# Mutations of a nanobody against oyster complement C1q-like protein 4

The target, complement C1q-like protein 4 from Ostreidae, possibly a single domain of it: MNALVNVSTRIGFTAGATSINTTWNSGTLVFPKVITNVGNGYNPSDGVFTAPRAGVYVFFVNVQGYNTQTIYVDIVLNGAIKVRTMANTYYDAGPNLAVLSLQRGDRVWIKHYSGQGYTTHSDSPITTFSGFLI

The starting nanobody: QVQLVETGGGLVQAGGSLRLSCAASGNISSVFVYGWFRQAPGKQRELVAAIVIRNITYYADSVKGRFTISRDNTKGSVYLQMNSLKPEDTAVYYCAAITFSQMHGGYDYWGRGTQVTVSS

Structure prediction before any mutation:
């Protein structure tokens, strides 16, 4: 079956951060708690989604900031910034979403841009990353 | 369960316009994505346009600038306005939906399709 037309294929993940990290200020935000990972594209060890099939995907991030700090993060595709969000002070939340056309093997992750720290909840993560094929 | 019924297809001259409608019923408050797909003879179905949540839209490159997806939040209707139609737009057009319970990707709900034929 040709993977260019995605009818009836199920690919989707939701992952959450489970520990507060008040000093996180660079690199990839890793979401270690896998809530779902249909198609196995999300790798909780490095925080990267790798598209198992070409198609159009929705990606969603929510980041909760820590205390009086701000945090800006980006949804990136193969390192290229696509959308940015920020959480302001006092535990604000910064959601954003991107609709992206991907080739098989394309990589999407959440990258630090500015500020530092994030909060979450171990049982019901607040800082989360999701994606699914549409 | 969600039921989808397409209307508005037909025969149109190249350069013309059509507006497709998709009437959604059932548990429509759970729908996260509506998509319009098309399938030409001998070809695979392709995603033409999608609307995510309320107003976040996607368009295939082949229709961008010519087609517009929209929804009526009060009636559960989804529309595809197709302008500047070309013979290569000839296909059966399908409305499809992803619900929150299906956040693993893939469309589980499909209409029966409506034929669009664009003559030269």
């Amino acid at each position: 079956m040709n993977a260019l037309v995605n009818v009836s294929t199920r690919i989707g993940f939701t992952a959450g951060a489970t520990s507060i990290n008040t000093t996180w200020n660079s690199g990839t935000l890793v979401f270690p708690k896998v809530i779902t990972n249909v198609g196995n594209g999300y790798n909780p060890s490095d925080g990267v989604f790798t598209a198992p099939r070409a198609g159009v995907y929705v990606f969603f991030v929510n980041v909760q900031g820590y205390n009086t700090q701000t945090i800006y993060v980006d949804i990136v595709l193969n390192g290229a910034i696509k959308v940015r969000t920020m959480a302001n002070t006092y535990y604000d939340a910064g959601p954003n979403l991107a609709v992206l056309s991907l080739q098989r093997g394309d990589r999407v992750w959440i990258k630090h841009y500015s500020g530092q720290g994030y909060t979450t909840h171990s049982d019901s993560p607040i800082t989360t990353f999701s994606g699914f094929l549409i | 369960q969600v039921q989808l019924v397409e209307t508005g297809g037909g025969l149109v001259q190249a350069g013309g316009s059509l507006r497709l409608s998709c009437a959604a019923s059932g548990n429509i408050s759970s729908v996260f994505v509506y998509g319009w797909f098309r399938q030409a003879p001998g070809k695979q179905r392709e995603l033409v346009a999608a609307i995510v949540i309320r107003n976040i839209t996607y368009y295939a490159d082949s229709v961008k600038g010519r087609f517009t997806i929209s929804r009526d939040n009060t009636k559960g209707s989804v529309y595809l306005q197709m302008n500047s139609l070309k013979p290569e737009d000839t296909a059966v057009y399908y409305c499809a939906a992803i619900t929150f319970s299906q956040m693993h990707g893939g469309y589980d709900y499909w209409g029966r399709g409506t034929q669009v034929t664009v003559s030269s």

The site is largely strand surface. Target V56, V58, L97, F132 and the terminal I134 form a hydrophobic patch, met by all three binder CDRs and framework L47. CDR3 also reaches a more polar region around target R10. Numbering is sequential along each chain, with no antibody scheme applied. All structures and binding effects are computed, not measured.

## 1. Candidate D108K

The D108K mutant looks like a step backward in predicted binding. Binder D108, in CDR3, forms a salt bridge with target R10, and the mutant cannot be placed reliably. Trading that attraction for a like charge is a plausible cause in this setting.

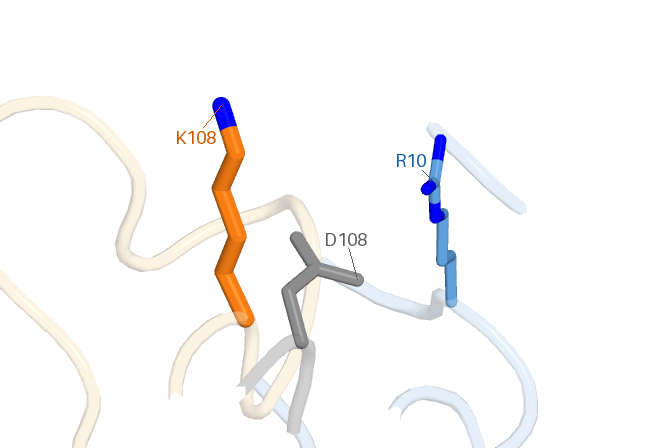
D108K beside target R10, with the old side chain gray, the new one orange and target residues blue. The close-ups each come from a single predicted structure, whose polar contacts are dashed; a bond that most other predictions lack is treated as absent in the text.

## 2. Candidate G106Y

The G106Y variant is predicted to bind more weakly than the running best, still the starting design. Glycine in CDR3 only grazes target T9, R10 and L133. With tyrosine the pose is uncertain, perhaps because the loop as arranged here cannot accommodate a ring.

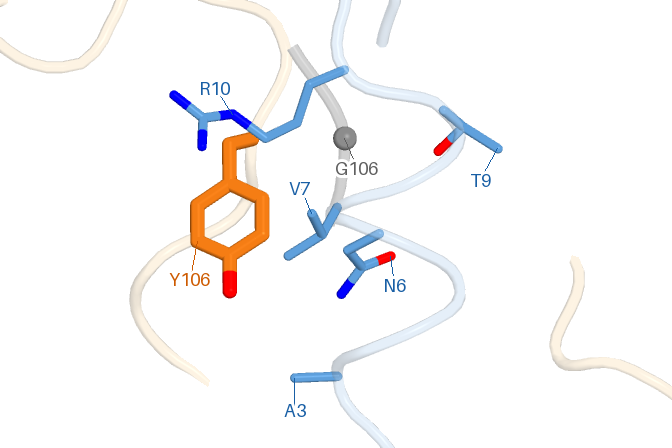
G106Y with target A3, N6, V7, T9 and R10.

## 3. Candidate Y107L

For Y107L, the prediction is enhanced binding, and the mutation is carried forward. The CDR3 tyrosine rests against target I134, whereas leucine makes no persistent contact. The pose shifts and binder framework F37 reaches I134, so the gain may come from the nanobody settling differently.

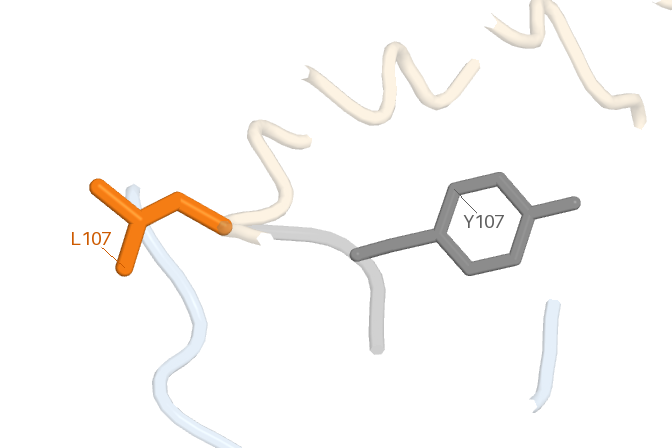
Y107L, with the old binder laid onto the new pose and no target residue near enough to draw.

## 4. Candidate H104V

With H104V, predicted affinity is about maintained, and the running best stands. The CDR3 histidine now only brushes target T36 and V38. In a shifted pose, valine contacts V38 and makes a backbone hydrogen bond with target I11, while binder R112 leaves target L4. These changes may cancel.

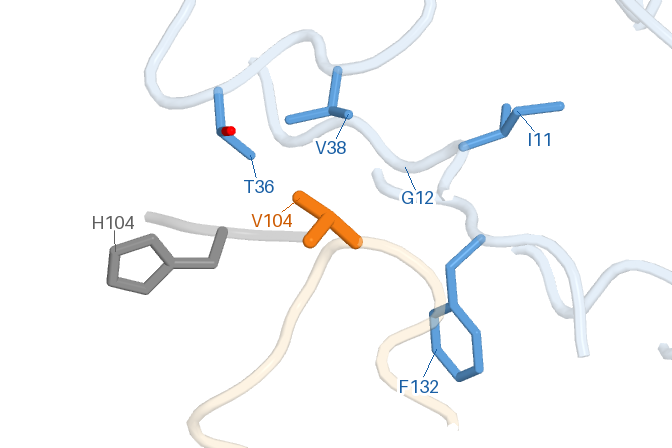
H104V, the old binder laid onto the new pose, with target I11, G12, T36, V38 and F132.

## 5. Candidate Y58Q

The computed affinity of Y58Q comes out far behind that of the running best. The CDR2 tyrosine covers target V56 and V99, and no dependable pose emerges with glutamine. A flexible, polar side chain probably covers these valines less well than a broad ring.

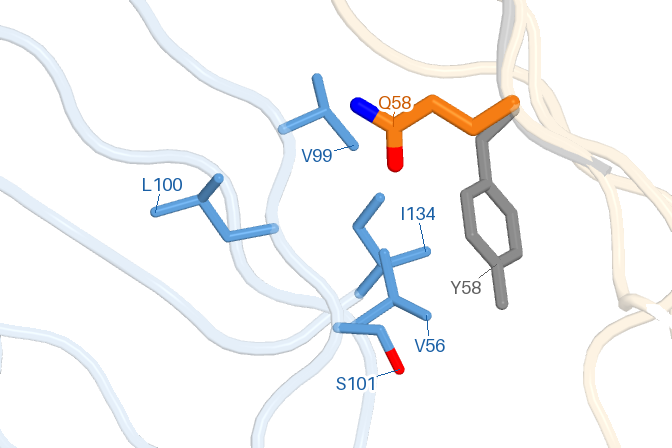
Y58Q, laid onto the earlier design's pose, with target V56, V99, L100, S101 and I134.

## 6. Candidate F32A with D108G

Introduced together, F32A and D108G severely impair modelled binding. They remove the CDR1 ring that meets target F132 and the CDR3 carboxylate paired with target R10. The complex is left poorly defined, and the two effects cannot be separated.

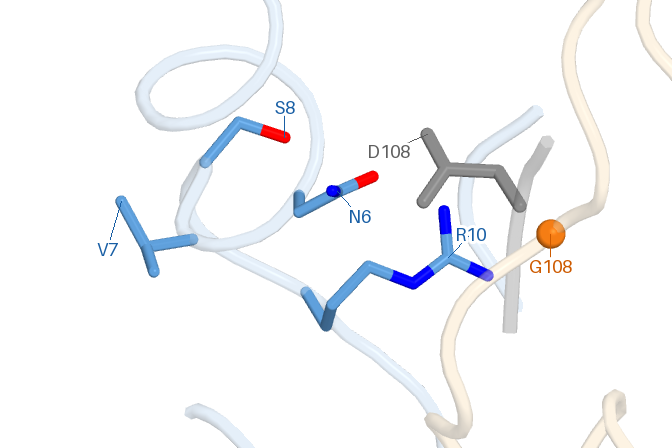
D108G with target N6, V7, S8 and R10.

## 7. Candidate V33T

The V33T mutant looks like a setback in the prediction. Binder V33, in CDR1, lies against target F132 and I134. Threonine has a similar shape but brings a hydroxyl to this nonpolar surface, which may explain why its pose is unresolved.

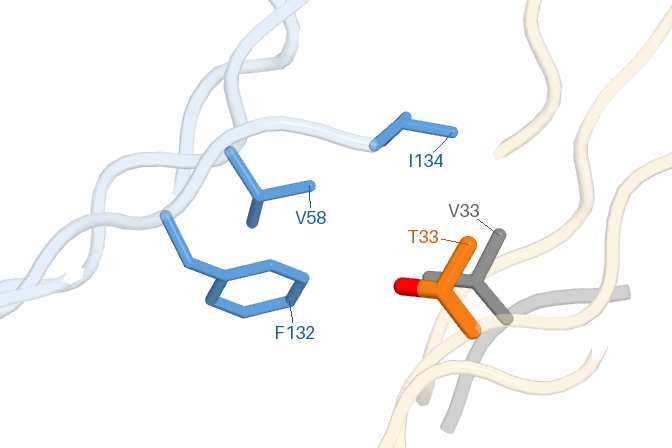
V33T with target V58, F132 and I134.

## 8. Candidate V33I

The V33I variant is expected to be a weaker binder than the running best. Isoleucine keeps the hydrophobic character but adds a carbon, and it too lacks a trustworthy pose. The space beside target F132 and I134 seems to select for size as well as polarity.

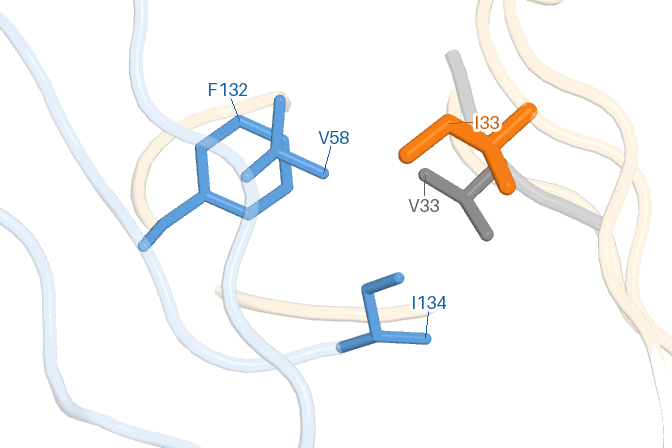
V33I with target V58, F132 and I134.

## 9. Candidate Y58L

For Y58L, the prediction is greatly reduced binding. The contacts with target V56 and V99 give way to an uncertain placement. Since leucine and glutamine both fare badly, hydrophobicity alone appears insufficient, and the shape or hydroxyl of tyrosine may matter.

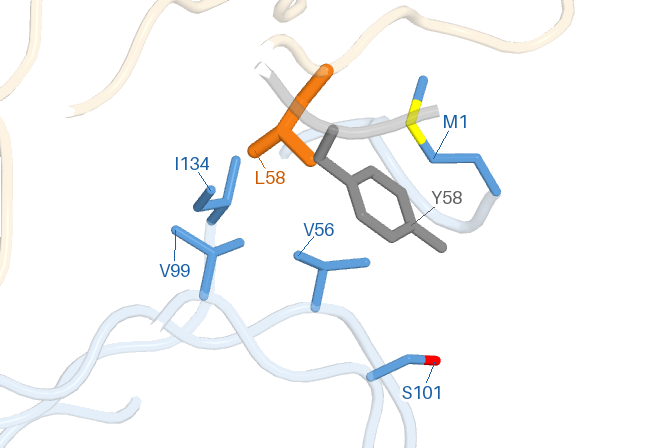
Y58L with target M1, V56, V99, S101 and I134.

## 10. Candidate A50F

With A50F, predicted affinity worsens sharply. The CDR2 alanine makes only glancing contact with target I134, and phenylalanine yields no credible pose. A light contact need not mean spare room, and the ring probably crowds the interface.

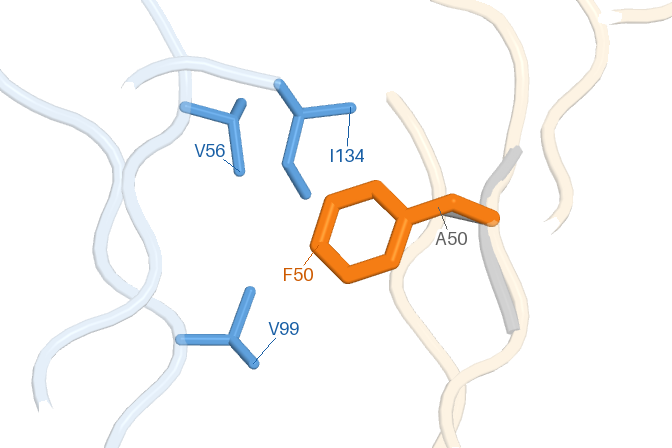
A50F, laid onto the earlier design's pose, with target V56, V99 and I134.

## 11. Candidate D108K, on the Y107L background

The computed affinity of D108K comes out ahead of the running best, and the mutation is retained. The salt bridge to target R10 is lost, but the pose shifts and lysine hydrogen-bonds to the backbone of target I134. Binder H104 gains a backbone hydrogen bond to R10 and binder L107 leans on R10, while binder R112 leaves target L4. Only Y107L distinguishes this from candidate 1, so leucine apparently permits an arrangement that suits lysine.

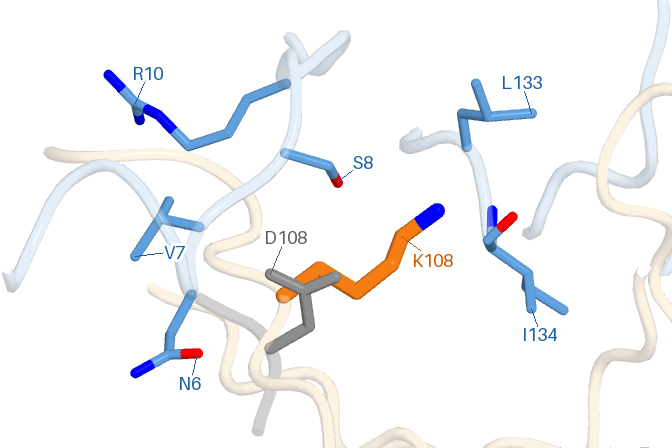
D108K with target N6, V7, S8, R10, L133 and I134.

## 12. Candidate V52F with Y58F

Placed in CDR2 of the running best, V52F and Y58F greatly weaken predicted binding. Binder F52 extends its contacts from target V58 to V99 and I134, and binder F58 keeps target V56 and V99. However, binder V33 loses I134 and binder I56 loses target L97. Added bulk may displace these neighbours, although the missing hydroxyl could also contribute.

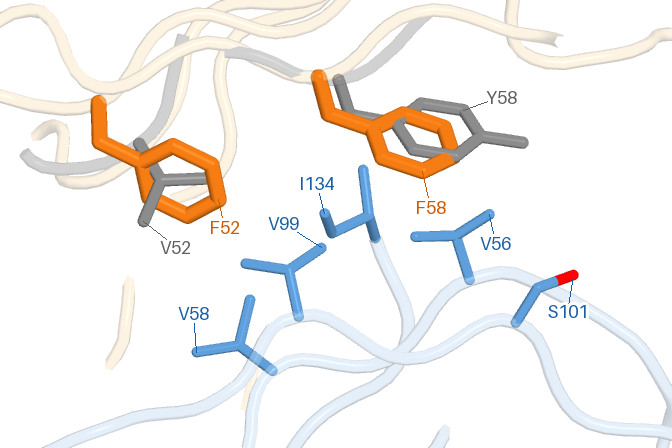
V52F and Y58F with target V56, V58, V99, S101 and I134.

## 13. Candidate F32V with G106Y

The F32V and G106Y double mutant looks like an improvement in predicted binding and becomes the running best. Binder V32 keeps target F132 but gives up target F60. Where glycine skimmed target R10 and F132, binder Y106 lies against R10, G12, F13, T36 and F132. It pairs backbones with R10 and hydrogen-bonds to T14 and the F13 backbone.

As the pose shifts, binder F100 moves from F132 to T14, binder L107 moves from R10 to target T9, and binder H104 loses its bond to R10. Binder K108 approaches the like charge of R10. The contrast with candidate 2 could reflect F32V, the mutations already retained, or both.

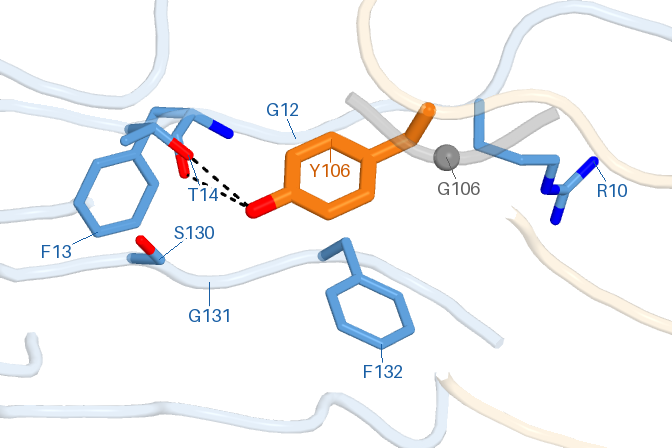
G106Y with target R10, G12, F13, T14, S130, G131 and F132.

## 14. Candidate I53L with Y106L

The variant carrying I53L and Y106L is predicted to bind more weakly than the running best. In CDR2, L53 almost loses the contact that isoleucine makes with target L97. Binder L106 keeps only target R10 and F132, without the hydrogen bonds. Binder V32, F100 and Q102 also lose target F132, T14 and I35, respectively. Either mutation could be responsible.

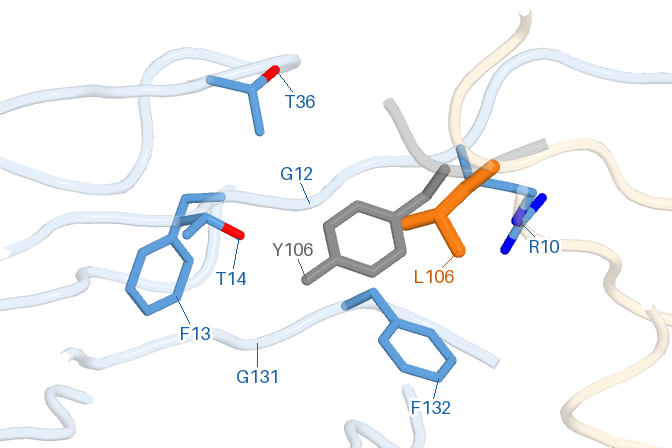
Y106L with target R10, G12, F13, T14, T36, G131 and F132.

## 15. Candidate Y106I

For Y106I, the prediction is reduced binding. Isoleucine reaches only target G12 and F132 and makes none of the hydrogen bonds, while binder F100 and Q102 again lose their contacts. This single mutation suggests that tyrosine's reach and hydroxyl help anchor the surrounding loop.

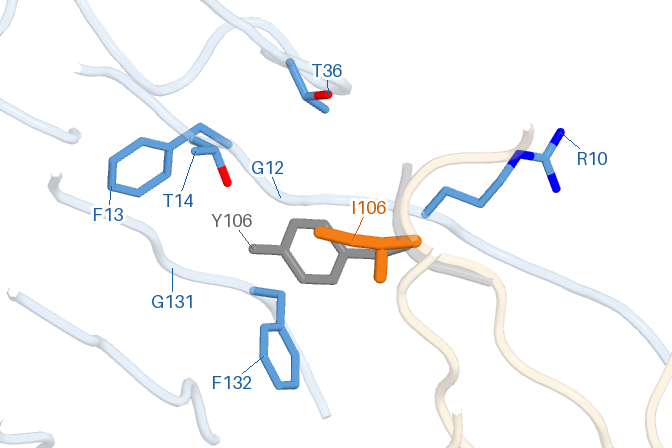
Y106I with target R10, G12, F13, T14, T36, G131 and F132.

## 16. Candidate I56K with I98T

With I56K and I98T, expected affinity falls steeply. Binder I56 in CDR2 covers target L97, and binder I98 in CDR3 covers target F132 and I134. The variant has no well-defined pose. Both mutations put polar groups against the hydrophobic patch, but their separate costs are unknown.

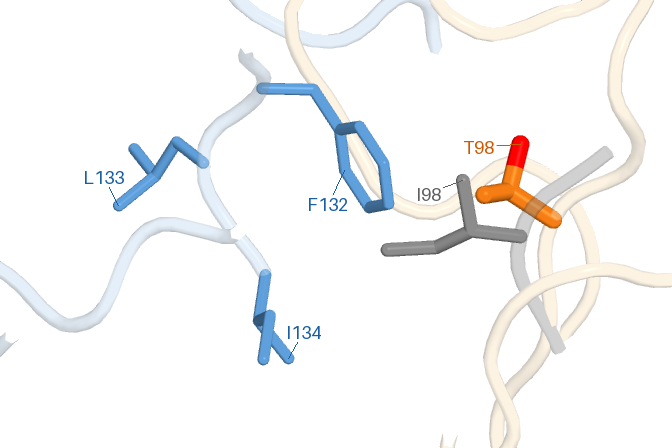
I98T, laid onto the earlier design's pose, with target F132, L133 and I134.

## 17. Candidate K108D

The modelled affinity of K108D comes out behind that of the running best. Aspartate restores the salt bridge with target R10, and binder I98 gains contact with R10. Yet backbone hydrogen bonds from binder position 108 to target S8, and from binder W110 to target N6, disappear. In this background, backbone pairing seems to outweigh charge complementarity.

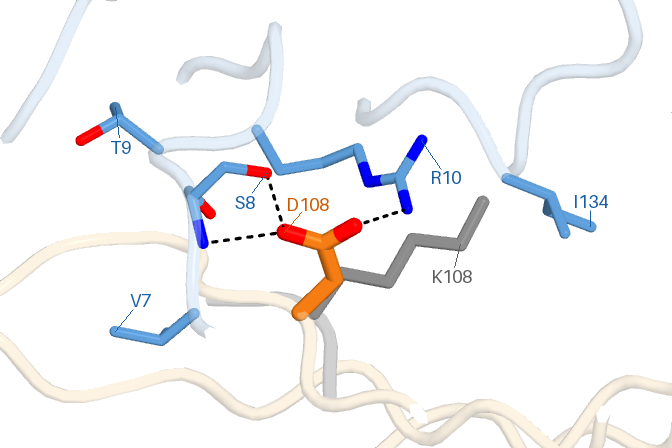
K108D with target V7, S8, T9, R10 and I134.

## 18. Candidate Y58L with L107P

Swapped into the running best, Y58L and L107P strongly impair predicted binding. The original residues contact target V56 and V99, and target T9, respectively, and the variant cannot be positioned with confidence. Proline may distort CDR3, but Y58L alone was already very costly in an earlier background.

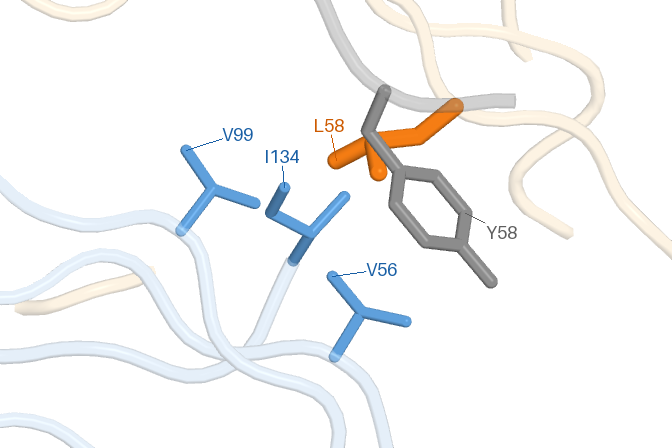
Y58L with target V56, V99 and I134.

## The resulting design

The best design overall is candidate 13, carrying F32V, G106Y, Y107L and D108K. It is predicted to bind far better than the start, with moderate confidence in the interface.

Its sequence: QVQLVETGGGLVQAGGSLRLSCAASGNISSVVVYGWFRQAPGKQRELVAAIVIRNITYYADSVKGRFTISRDNTKGSVYLQMNSLKPEDTAVYYCAAITFSQMHGYLKYWGRGTQVTVSS

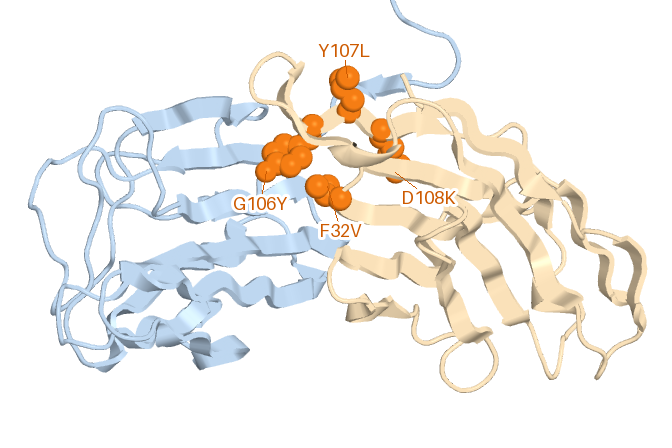
The whole final complex, with the target pale blue, the binder pale orange and side chains differing from the start as orange spheres.

## What the predictions favor

The predictions favor closely fitted nonpolar cover of the hydrophobic patch. Binder V32, V33, F37, L47 and I98 gather around target F132 and I134. Binder V52 meets target V58, binder I53 and I56 meet target L97, and binder Y58 spans target V56 and V99. Single mutations support tyrosine at 58, valine at 33 and a small residue at 50, while evidence for the others is less direct.

In CDR3, the predictions favor tyrosine at 106, combining ring contacts with hydrogen bonds to target F13 and T14, and leucine at 107. Lysine is preferred at 108, where the final design runs along target N6 to R10 through backbone hydrogen bonds. The preferences at 106 and 108 depend on the surrounding mutations.

Changes to avoid are polar groups on the hydrophobic patch, extra bulk at binder positions 33 and 50, leucine or glutamine at 58, and restoring the salt bridge to target R10 at the expense of backbone pairing.